# Editing a minibinder against a Castellaniella acyl-CoA thioesterase

The binder covers an exposed strand edge and a neighbouring helix on an acyl-CoA thioesterase from Castellaniella. The strand offers backbone hydrogen bonds, while the helix presents a mixture of aromatic, polar and charged side chains.

Target sequence: MPSESAEIQLPSGTFESRLELRWGDMDALRHVNNTIYFRFFEEARVRLFDRVYPDGFSQRAMLLAHASCDFLRPLLYPASIVVGLKLTRVGRTSLELEGRIADAGASGLVYARGVSVVVCADAQTQRPVPWSAEELQALQRCFSE

Starting 63-residue binder: MEEEWKEVKRYDDDDDGVTATIEVSEDGRLKISATLNRPHSDNEPVFSAIASVVQQYLEELAQ

Folding the sequences together gives this model.
């Protein structure tokens, strides 16, 4: 029934997650390890999808199909950061999130930008499945605040 | 304006179907990317490929 064309207007808002760095996030050079940036984006995505599926249970799996990170400025312990996600594209079975890792303080300095592509899949078969109307509405509400 | 990126390192994991790359911009910034070419039950292969491409790149620079 729902048309596959323009199903959802892309919201302009940001889904934000505040995180604190841990000493263990650092490498021997006292910089946050490059792989850890991807963990920050992952944590933000987990928080986002916990909002979409408030029961914590789902017949869906959110599979990461692509992740990238553009490293703009070294991130040093200690720091409080905000990971912001924007919904930049919604496909039939996928979505694209643009992320930023920024200082939580007054400076608002941006440490990194990234892109994540997520595929909505059946949790048992892991085959892609289309977003339901309910899922799309819940997703849209996460960015409307 | 539009940034140009040059691929400087690539790591392919055929078993997990993951490709990770490192690109460098004109001003020397790094971009690290990973793409999953096959369905997978979790994200650990992506993170493992990212760690591998980074380790290999750093080892190359140390020579």
């Amino acid at each position: 029934m729902p048309s596959e064309s323009a199903e959802i207007q892309l919201p302009s808002g940001t889904f934000e997650s505040r995180l604190e760095l841990r000493w263990g996030d650092m490498d021997a050079l006292r910089h946050v390890n490059n792989t850890i940036y991807f963990r920050f984006f992952e944590e933000a995505r987990v928080r986002l999808f916990d909002r979409v599926y408030p029961d914590g249970f789902s017949q869906r799996a959110m599979l990461l199909a692509h992740a990238s990170c553009d490293f703009l400025r070294p991130l040093l312990y200690p720091a409080s950061i905000v990971v912001g996600l924007k919904l930049t594209r919604v496909g039939r079975t996928s979505l694209e999130l643009e992320g930023r890792i920024a200082d939580a303080g007054a400076s608002g300095l941006v440490y990194a930008r990234g892109v994540s592509v997520v595929v909505c899949a059946d949790a048992q078969t892991q085959r892609p499945v289309p977003w339901s109307a309910e899922e799309l509405q819940a997703l849209q509400r996460c960015f409307s605040e | 304006m539009e940034e140009e990126w040059k691929e400087v390192k690539r790591y392919d994991d055929d078993d997990d179907g993951v490709t990770a790359t490192i690109e460098v911009s004109e001003d020397g910034r790094l971009k690290i990317s990973a793409t999953l070419n096959r369905p997978h039950s979790d994200n650990e292969p992506v993170f493992s490929a990212i760690a591998s491409v980074v380790q290999q790149y750093l080892e190359e620079l140390a020579q």

The binder's third strand, from Arg29 to Leu36, runs alongside target residues Ala65 to Leu72. A loop then passes target Gln126 and leads into the binder's helix, which faces target Thr35, Phe38, Arg39, Glu42 and Leu64.

All structures and binding changes here are a computational model's predictions, not observations. Each variant is made from and compared with the current lead, initially the starting design.

## S33A and S41A

What happens when two binder serines lose their hydroxyl groups?

Prediction: The pair is neutral, and the current lead stays. In the strand, Ala33 touches target Ser68 as serine does. In the loop, Ala41 loses a backbone hydrogen bond to target Gln126, so neither that bond nor the hydroxyls appear essential.

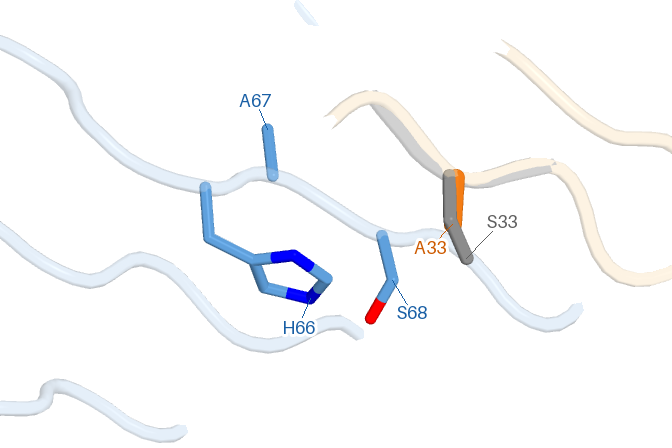
S33A near target His66, Ala67 and Ser68, with the old side chain gray, the new one orange and target residues blue. These views use one predicted model apiece and draw its polar contacts as dashes; a bond that most other predictions lack is treated as absent in the text.

## A34P and L36T

How does the pairing strand respond to proline and threonine?

Prediction: This variant comes out far behind. Binder Pro34 reaches target Phe38 and still pairs with Ala67, but loses the backbone hydrogen bond to His66. Binder Thr36 keeps leucine's contacts, while the helix loosens its hold on target Leu64. Proline's constrained backbone may suit the strand poorly, though its effect is not isolated.

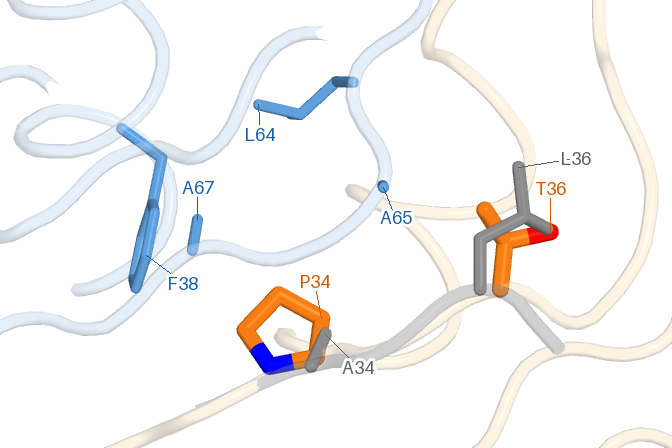
A34P and L36T with target Phe38, Leu64, Ala65 and Ala67.

## L36A and F47W

What if a strand side chain shrinks while a helix aromatic grows?

Prediction: The edits are neutral and are not kept. Binder Ala36 gives up side-chain contact with target Ala65 but preserves the backbone pairing. Binder Trp47 retains target Phe38, Arg39 and Glu42 and adds Leu64. Both may be tolerated, or their effects may cancel.

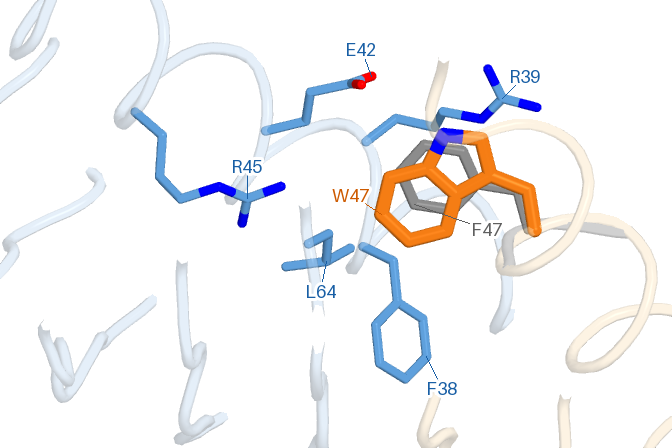
F47W among target Phe38, Arg39, Glu42 and Leu64.

## K31E and I32F

What follows from a charge reversal and a new ring in the strand?

Prediction: The combination is strongly deleterious. Binder Glu31 leaves target Asp70 for Ser68, plausibly avoiding a like charge. Binder Phe32 keeps its backbone bond to target Cys69 but loses isoleucine's contact with Phe38, and the helix loses contacts with target Leu64. Repulsion, poor shape or both could be responsible.

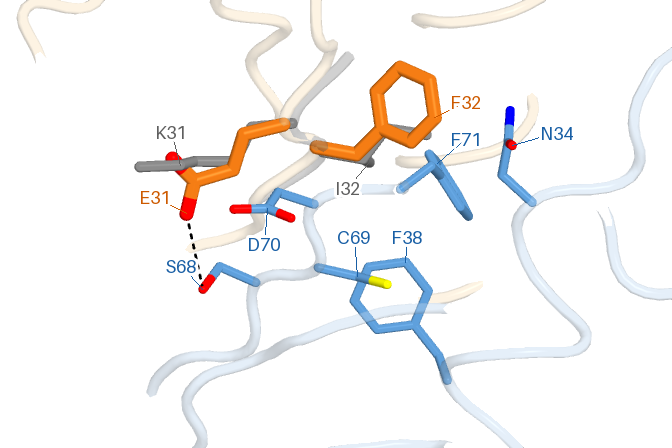
K31E and I32F with target Phe38, Ser68, Asp70 and Phe71.

## A34V and I50K

How do valine in the strand and lysine in the helix fare?

Prediction: They fall far behind the current lead. Binder Val34 preserves the backbone bonds, but Lys50 finds no lasting partner where isoleucine rests against target Thr35 and Phe38. The salt bridge from binder Glu44 to target Arg39 also disappears. A charge probably fits this largely nonpolar patch badly.

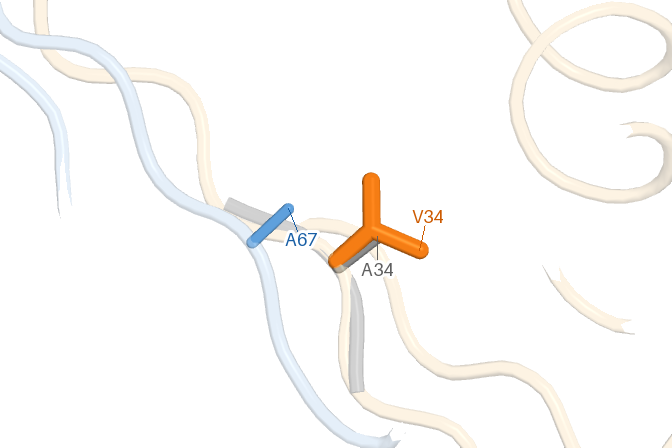
A34V beside target Ala67.

## S41Y and F47Y

What do tyrosines in the loop and helix change?

Prediction: The result is neutral, so neither is retained. Binder Tyr41 trades its bond to target Gln126 for one to the Ala123 backbone and lies against Ala61, Leu63 and Gln126. Binder Tyr47 keeps the ring contacts and hydrogen-bonds to target Glu42. Added polar bonds may merely repay the cost of displacing water.

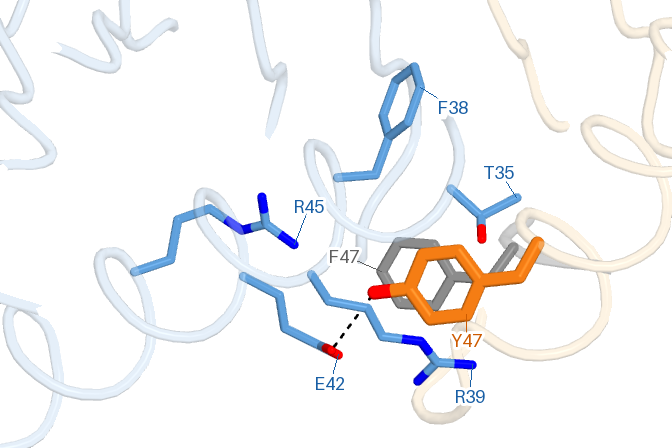
F47Y with target Phe38, Arg39 and Glu42.

## I32V and I50M

What happens when two interface isoleucines become valine and methionine?

Prediction: The variant comes out far behind. The shorter binder Val32 loses target Asn34 and Phe38, while binder Met50 keeps Phe38 but exchanges target Thr35 for Ala67. Both replacements are hydrophobic, which suggests that shape matters here as well.

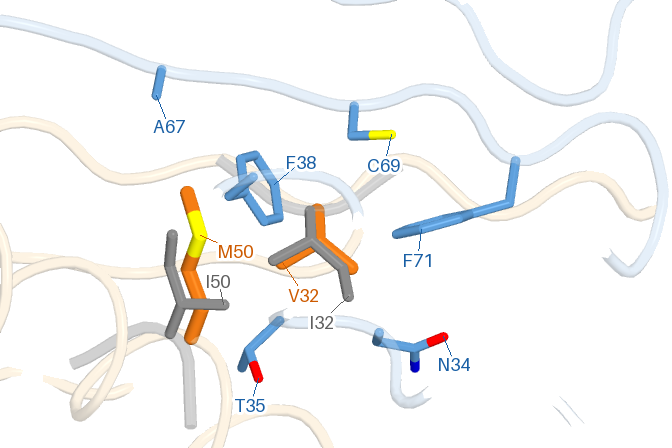
I32V and I50M around target Asn34, Thr35, Phe38 and Ala67.

## W5R and A51D

How does the binder respond to new charges on its first strand and helix?

Prediction: These edits are neutral, leaving the current lead in place. Binder Arg5 turns tryptophan's contact with target Asp70 into a salt bridge, but binder Arg29 loses its own, so one bridge may simply replace another. Binder Asp51 hydrogen-bonds to target Thr35, which alanine only grazes.

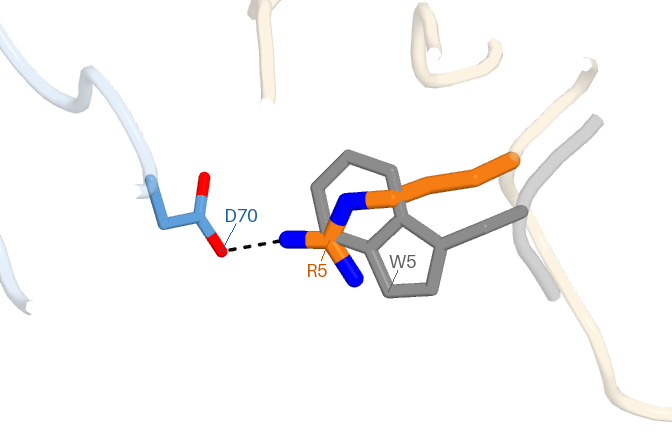
W5R beside target Asp70.

## S41T and I50Y

What comes of threonine in the loop and tyrosine in the helix?

Prediction: Together they are strongly deleterious. Binder Thr41 loses the bond to target Gln126, and binder Tyr50 touches target Phe38 but no longer Thr35. Binder Ile32 also loses Phe38. Since other edits at position 41 appear tolerated, the bulky ring at 50 is the likelier cause.

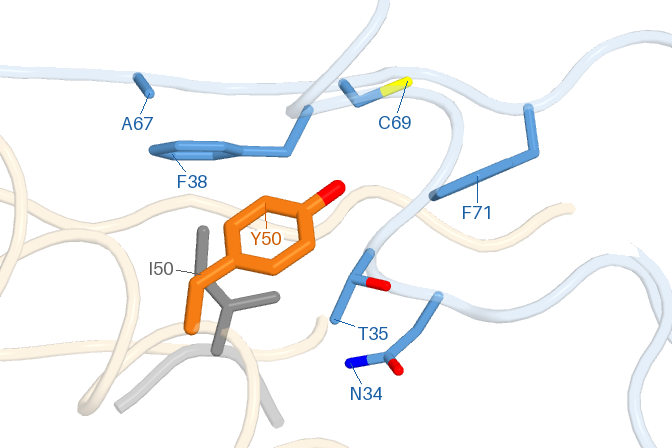
I50Y with target Asn34, Thr35, Phe38 and Phe71.

## L30E and I32L

What if the strand takes a glutamate and swaps isoleucine for its isomer?

Prediction: This variant comes out behind. Binder Glu30 still pairs with the backbone of target Phe71, and binder Leu32 keeps all of isoleucine's partners, so the local contacts do not explain the result. Farther away, binder Asn43 moves its hydrogen bond from target Leu64 to Glu42.

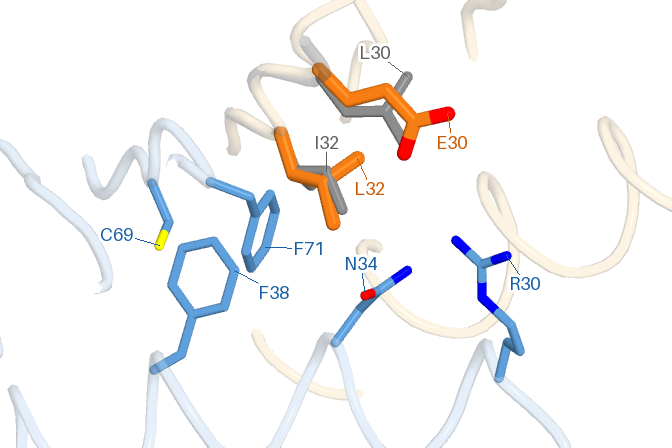
L30E and I32L near target Arg30, Asn34, Phe38 and Phe71.

## R29A and F47Y

What is the effect of trimming a strand arginine while adding a hydroxyl to the helix?

Prediction: The effect is neutral, and the edits are set aside. Binder Ala29 loses target Asp70 and Leu72, but binder Lys31 takes up a salt bridge with Asp70, perhaps compensating. Binder Tyr47 again hydrogen-bonds to target Glu42.

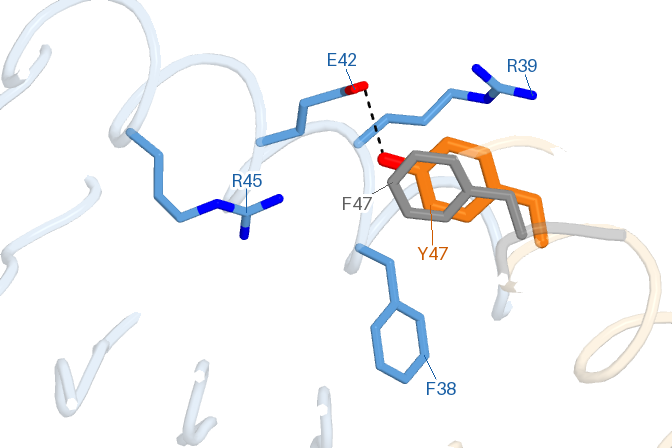
F47Y facing target Phe38, Arg39, Glu42 and Arg45.

## K31R and P39L

How do arginine in the strand and leucine in the loop fare?

Prediction: The pair is beneficial, and this variant becomes the current lead. Binder Arg31 adds a salt bridge to lysine's contact with target Asp70, while binder Arg29 loses its bridge. Where proline only skims target Gln126, binder Leu39 settles against target Leu63, Val119 and Pro128. Covering that hydrophobic patch is a plausible source of the gain, although neither edit is tested alone.

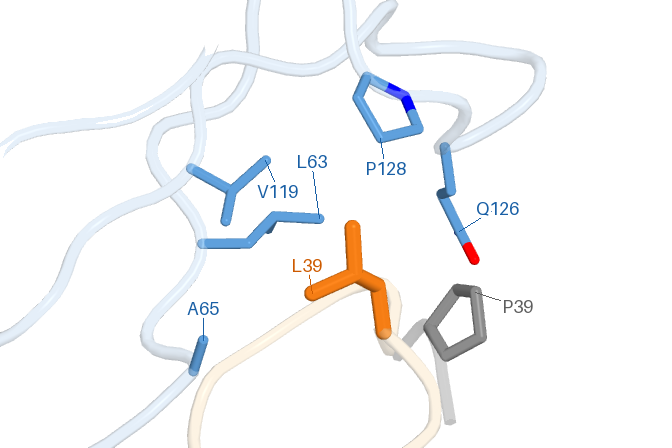
P39L with target Leu63, Val119, Gln126 and Pro128.

## N43D and F47Y

What happens when the helix carries both aspartate and tyrosine?

Prediction: The variant comes out level with the current lead and is not adopted. Binder Asp43 loses asparagine's hydrogen bond to the target Leu64 backbone. It gains a salt bridge with target Arg45 but sits near Glu42, so attraction and repulsion may balance. Binder Tyr47 adds its bond to target Glu42.

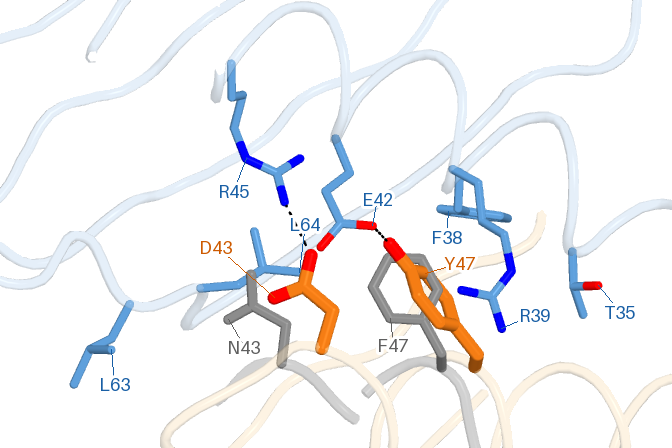
N43D and F47Y with target Phe38, Glu42, Arg45 and Leu64.

## S41A and N43D

How does that aspartate behave alongside an alanine in the loop?

Prediction: This pairing is also neutral, and the current lead stands. Binder residue 41 makes only glancing contact with target Leu63 and Gln126, whether serine or alanine. Binder Asp43 again exchanges the backbone bond for the mixed charges of target Arg45 and Glu42.

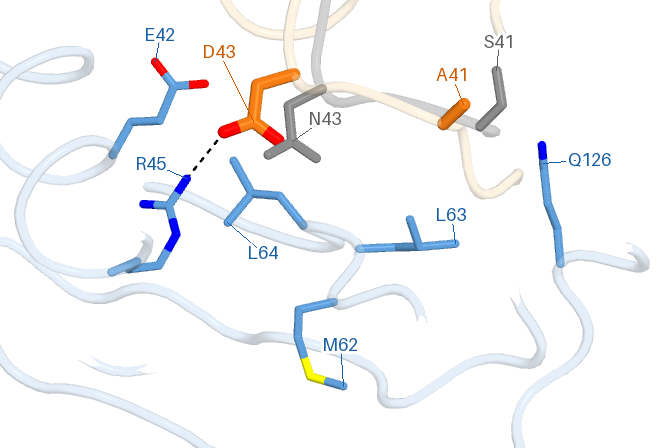
S41A and N43D near target Glu42, Arg45, Leu64 and Gln126.

## I32V and A34N

What if one strand residue shrinks and another becomes larger and polar?

Prediction: The outcome is strongly deleterious. Both positions keep their backbone bonds, but binder Val32 loses target Asn34, binder Leu39 loses target Pro128, and binder Arg29 approaches the like-charged target Arg113. These modest shifts do not fully explain so large a drop.

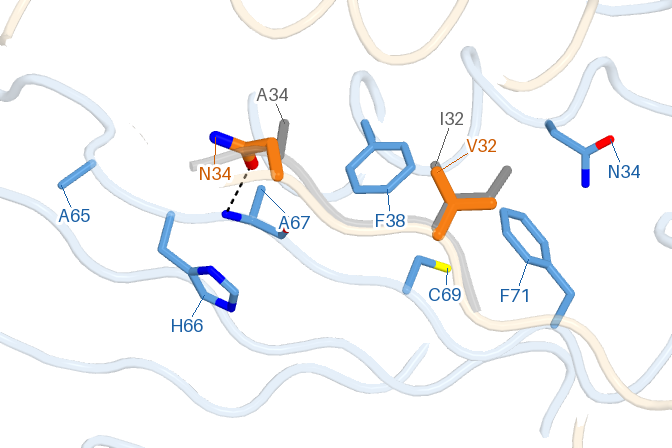
I32V and A34N with target Asn34, Phe38, His66 and Ala67.

## L36R and L58R

What do arginines in place of a strand leucine and a helix leucine do?

Prediction: The variant comes out ahead and becomes the current lead, retaining K31R and P39L. Binder Arg36 keeps leucine's backbone bond and contact with target Ala65. Binder Arg58 forms a salt bridge with target Asp27, where leucine has no stable partner, and binder Leu39 exchanges target Pro128 for Ala65. The new charge pair may supply the gain, but the edits' contributions cannot be separated.

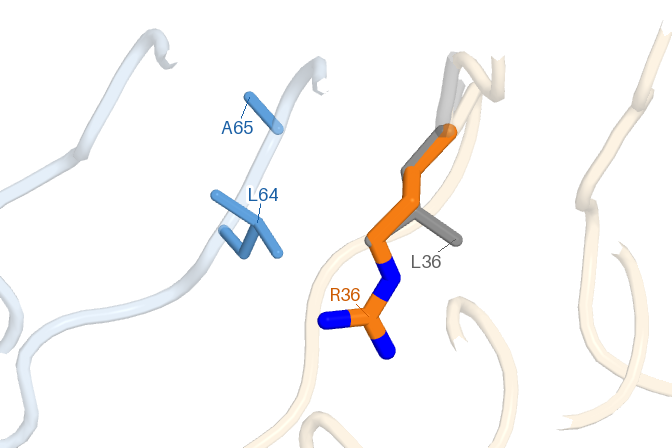
L36R beside target Leu64 and Ala65.

## V46K and I50F

How does the helix respond to lysine and phenylalanine on neighbouring turns?

Prediction: These edits put the variant far behind. Binder Val46 and Ile50 rest against target Leu64, Thr35 and Phe38, whereas neither replacement keeps a persistent contact. Binder Asn43 also loses its bonds to the backbone of target Met62 and Leu64. Added charge and bulk probably unseat this part of the helix.

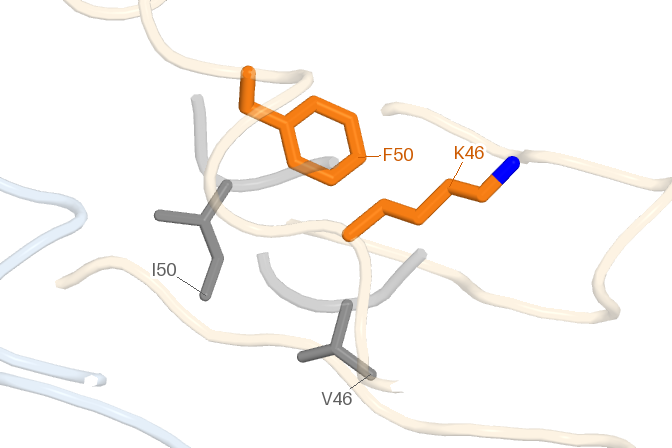
V46K and I50F, with the old binder laid onto the new pose.

## H40K and F47Y

What follows from lysine in the loop and tyrosine in the helix?

Prediction: The change is neutral and is not carried forward. Binder residue 40 hardly meets the target in either form. Binder Tyr47 keeps the ring contacts and hydrogen-bonds to target Glu42 and Arg45, while binder Arg36 loses side-chain contact with target Ala65. The hydroxyl again brings no evident advantage.

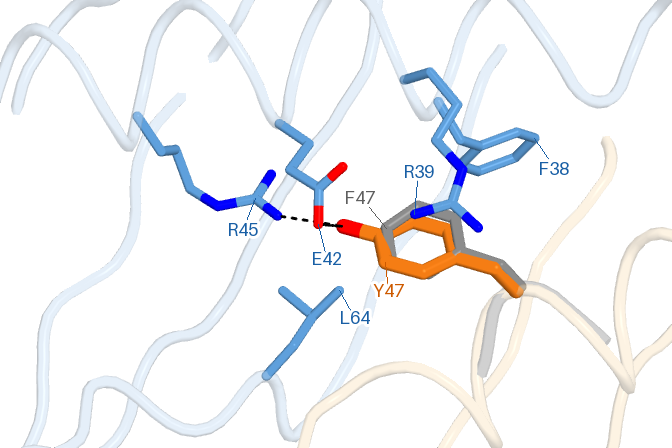
F47Y among target Phe38, Arg39, Glu42, Arg45 and Leu64.

## H40K and N43D

What if the same loop lysine accompanies aspartate in the helix?

Prediction: The variant comes out level, so the current lead remains. Binder Lys40 stays at the fringe of the interface. Binder Asp43 keeps the backbone bond to target Leu64 but not to Met62, and binder Phe47 loses target Leu64, apparently at little cost.

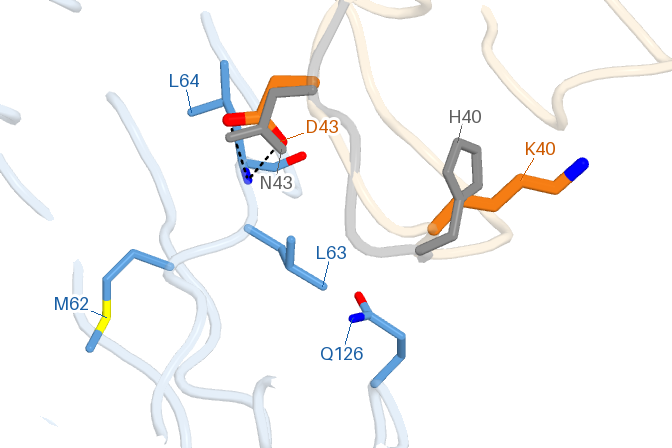
H40K and N43D near target Met62, Leu63, Leu64 and Gln126.

## K31R, L36R, P39L and L58R together

The best design carries these four edits and comes out far ahead of the start in the prediction, with a confidently modelled interface.

Final sequence: MEEEWKEVKRYDDDDDGVTATIEVSEDGRLRISATRNRLHSDNEPVFSAIASVVQQYREELAQ

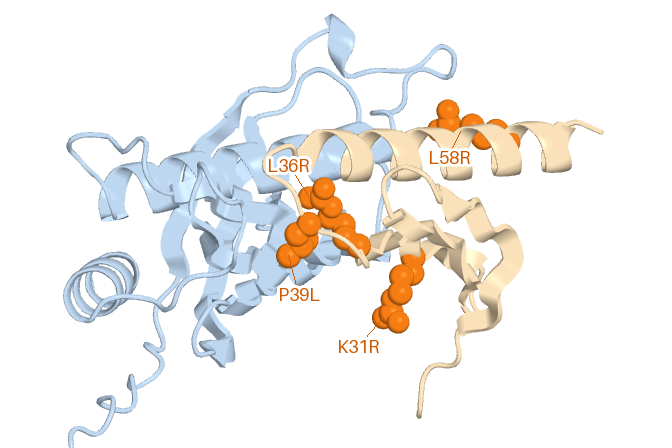
The final complex, with the target pale blue, the binder pale orange and side chains that differ from the start as orange spheres.

## What does this target want from a binder?

The predictions favor a strand that pairs through binder positions 30, 32, 34 and 36 with target Phe71, Cys69, Ala67 and Ala65, beside a closely fitted hydrophobic cluster around target Phe38. Binder Ile32 and Ile50 appear central to that cluster, with a small Ala34 nearby. Every variant that alters one of these three comes out behind, although each carries a second edit. Binder position 47 accommodates phenylalanine, tyrosine or tryptophan, and Val46 provides a nonpolar partner for target Leu64.

Around this core, the favored design has a hydrophobic Leu39 near target Val119, with Arg31 facing target Asp70 and Arg58 facing target Asp27. Both predicted gains include an edit that gives a largely idle position a partner. Binder positions 33, 40, 41 and 43 appear more permissive, and position 36 can hold leucine, alanine or arginine.

The predictions argue against charge or aromatic bulk at binder position 50, reshaping Ile32, enlarging Ala34 and, more tentatively, placing an acid opposite target Asp70. They favor preserving the core and adding complementary contacts at its rim.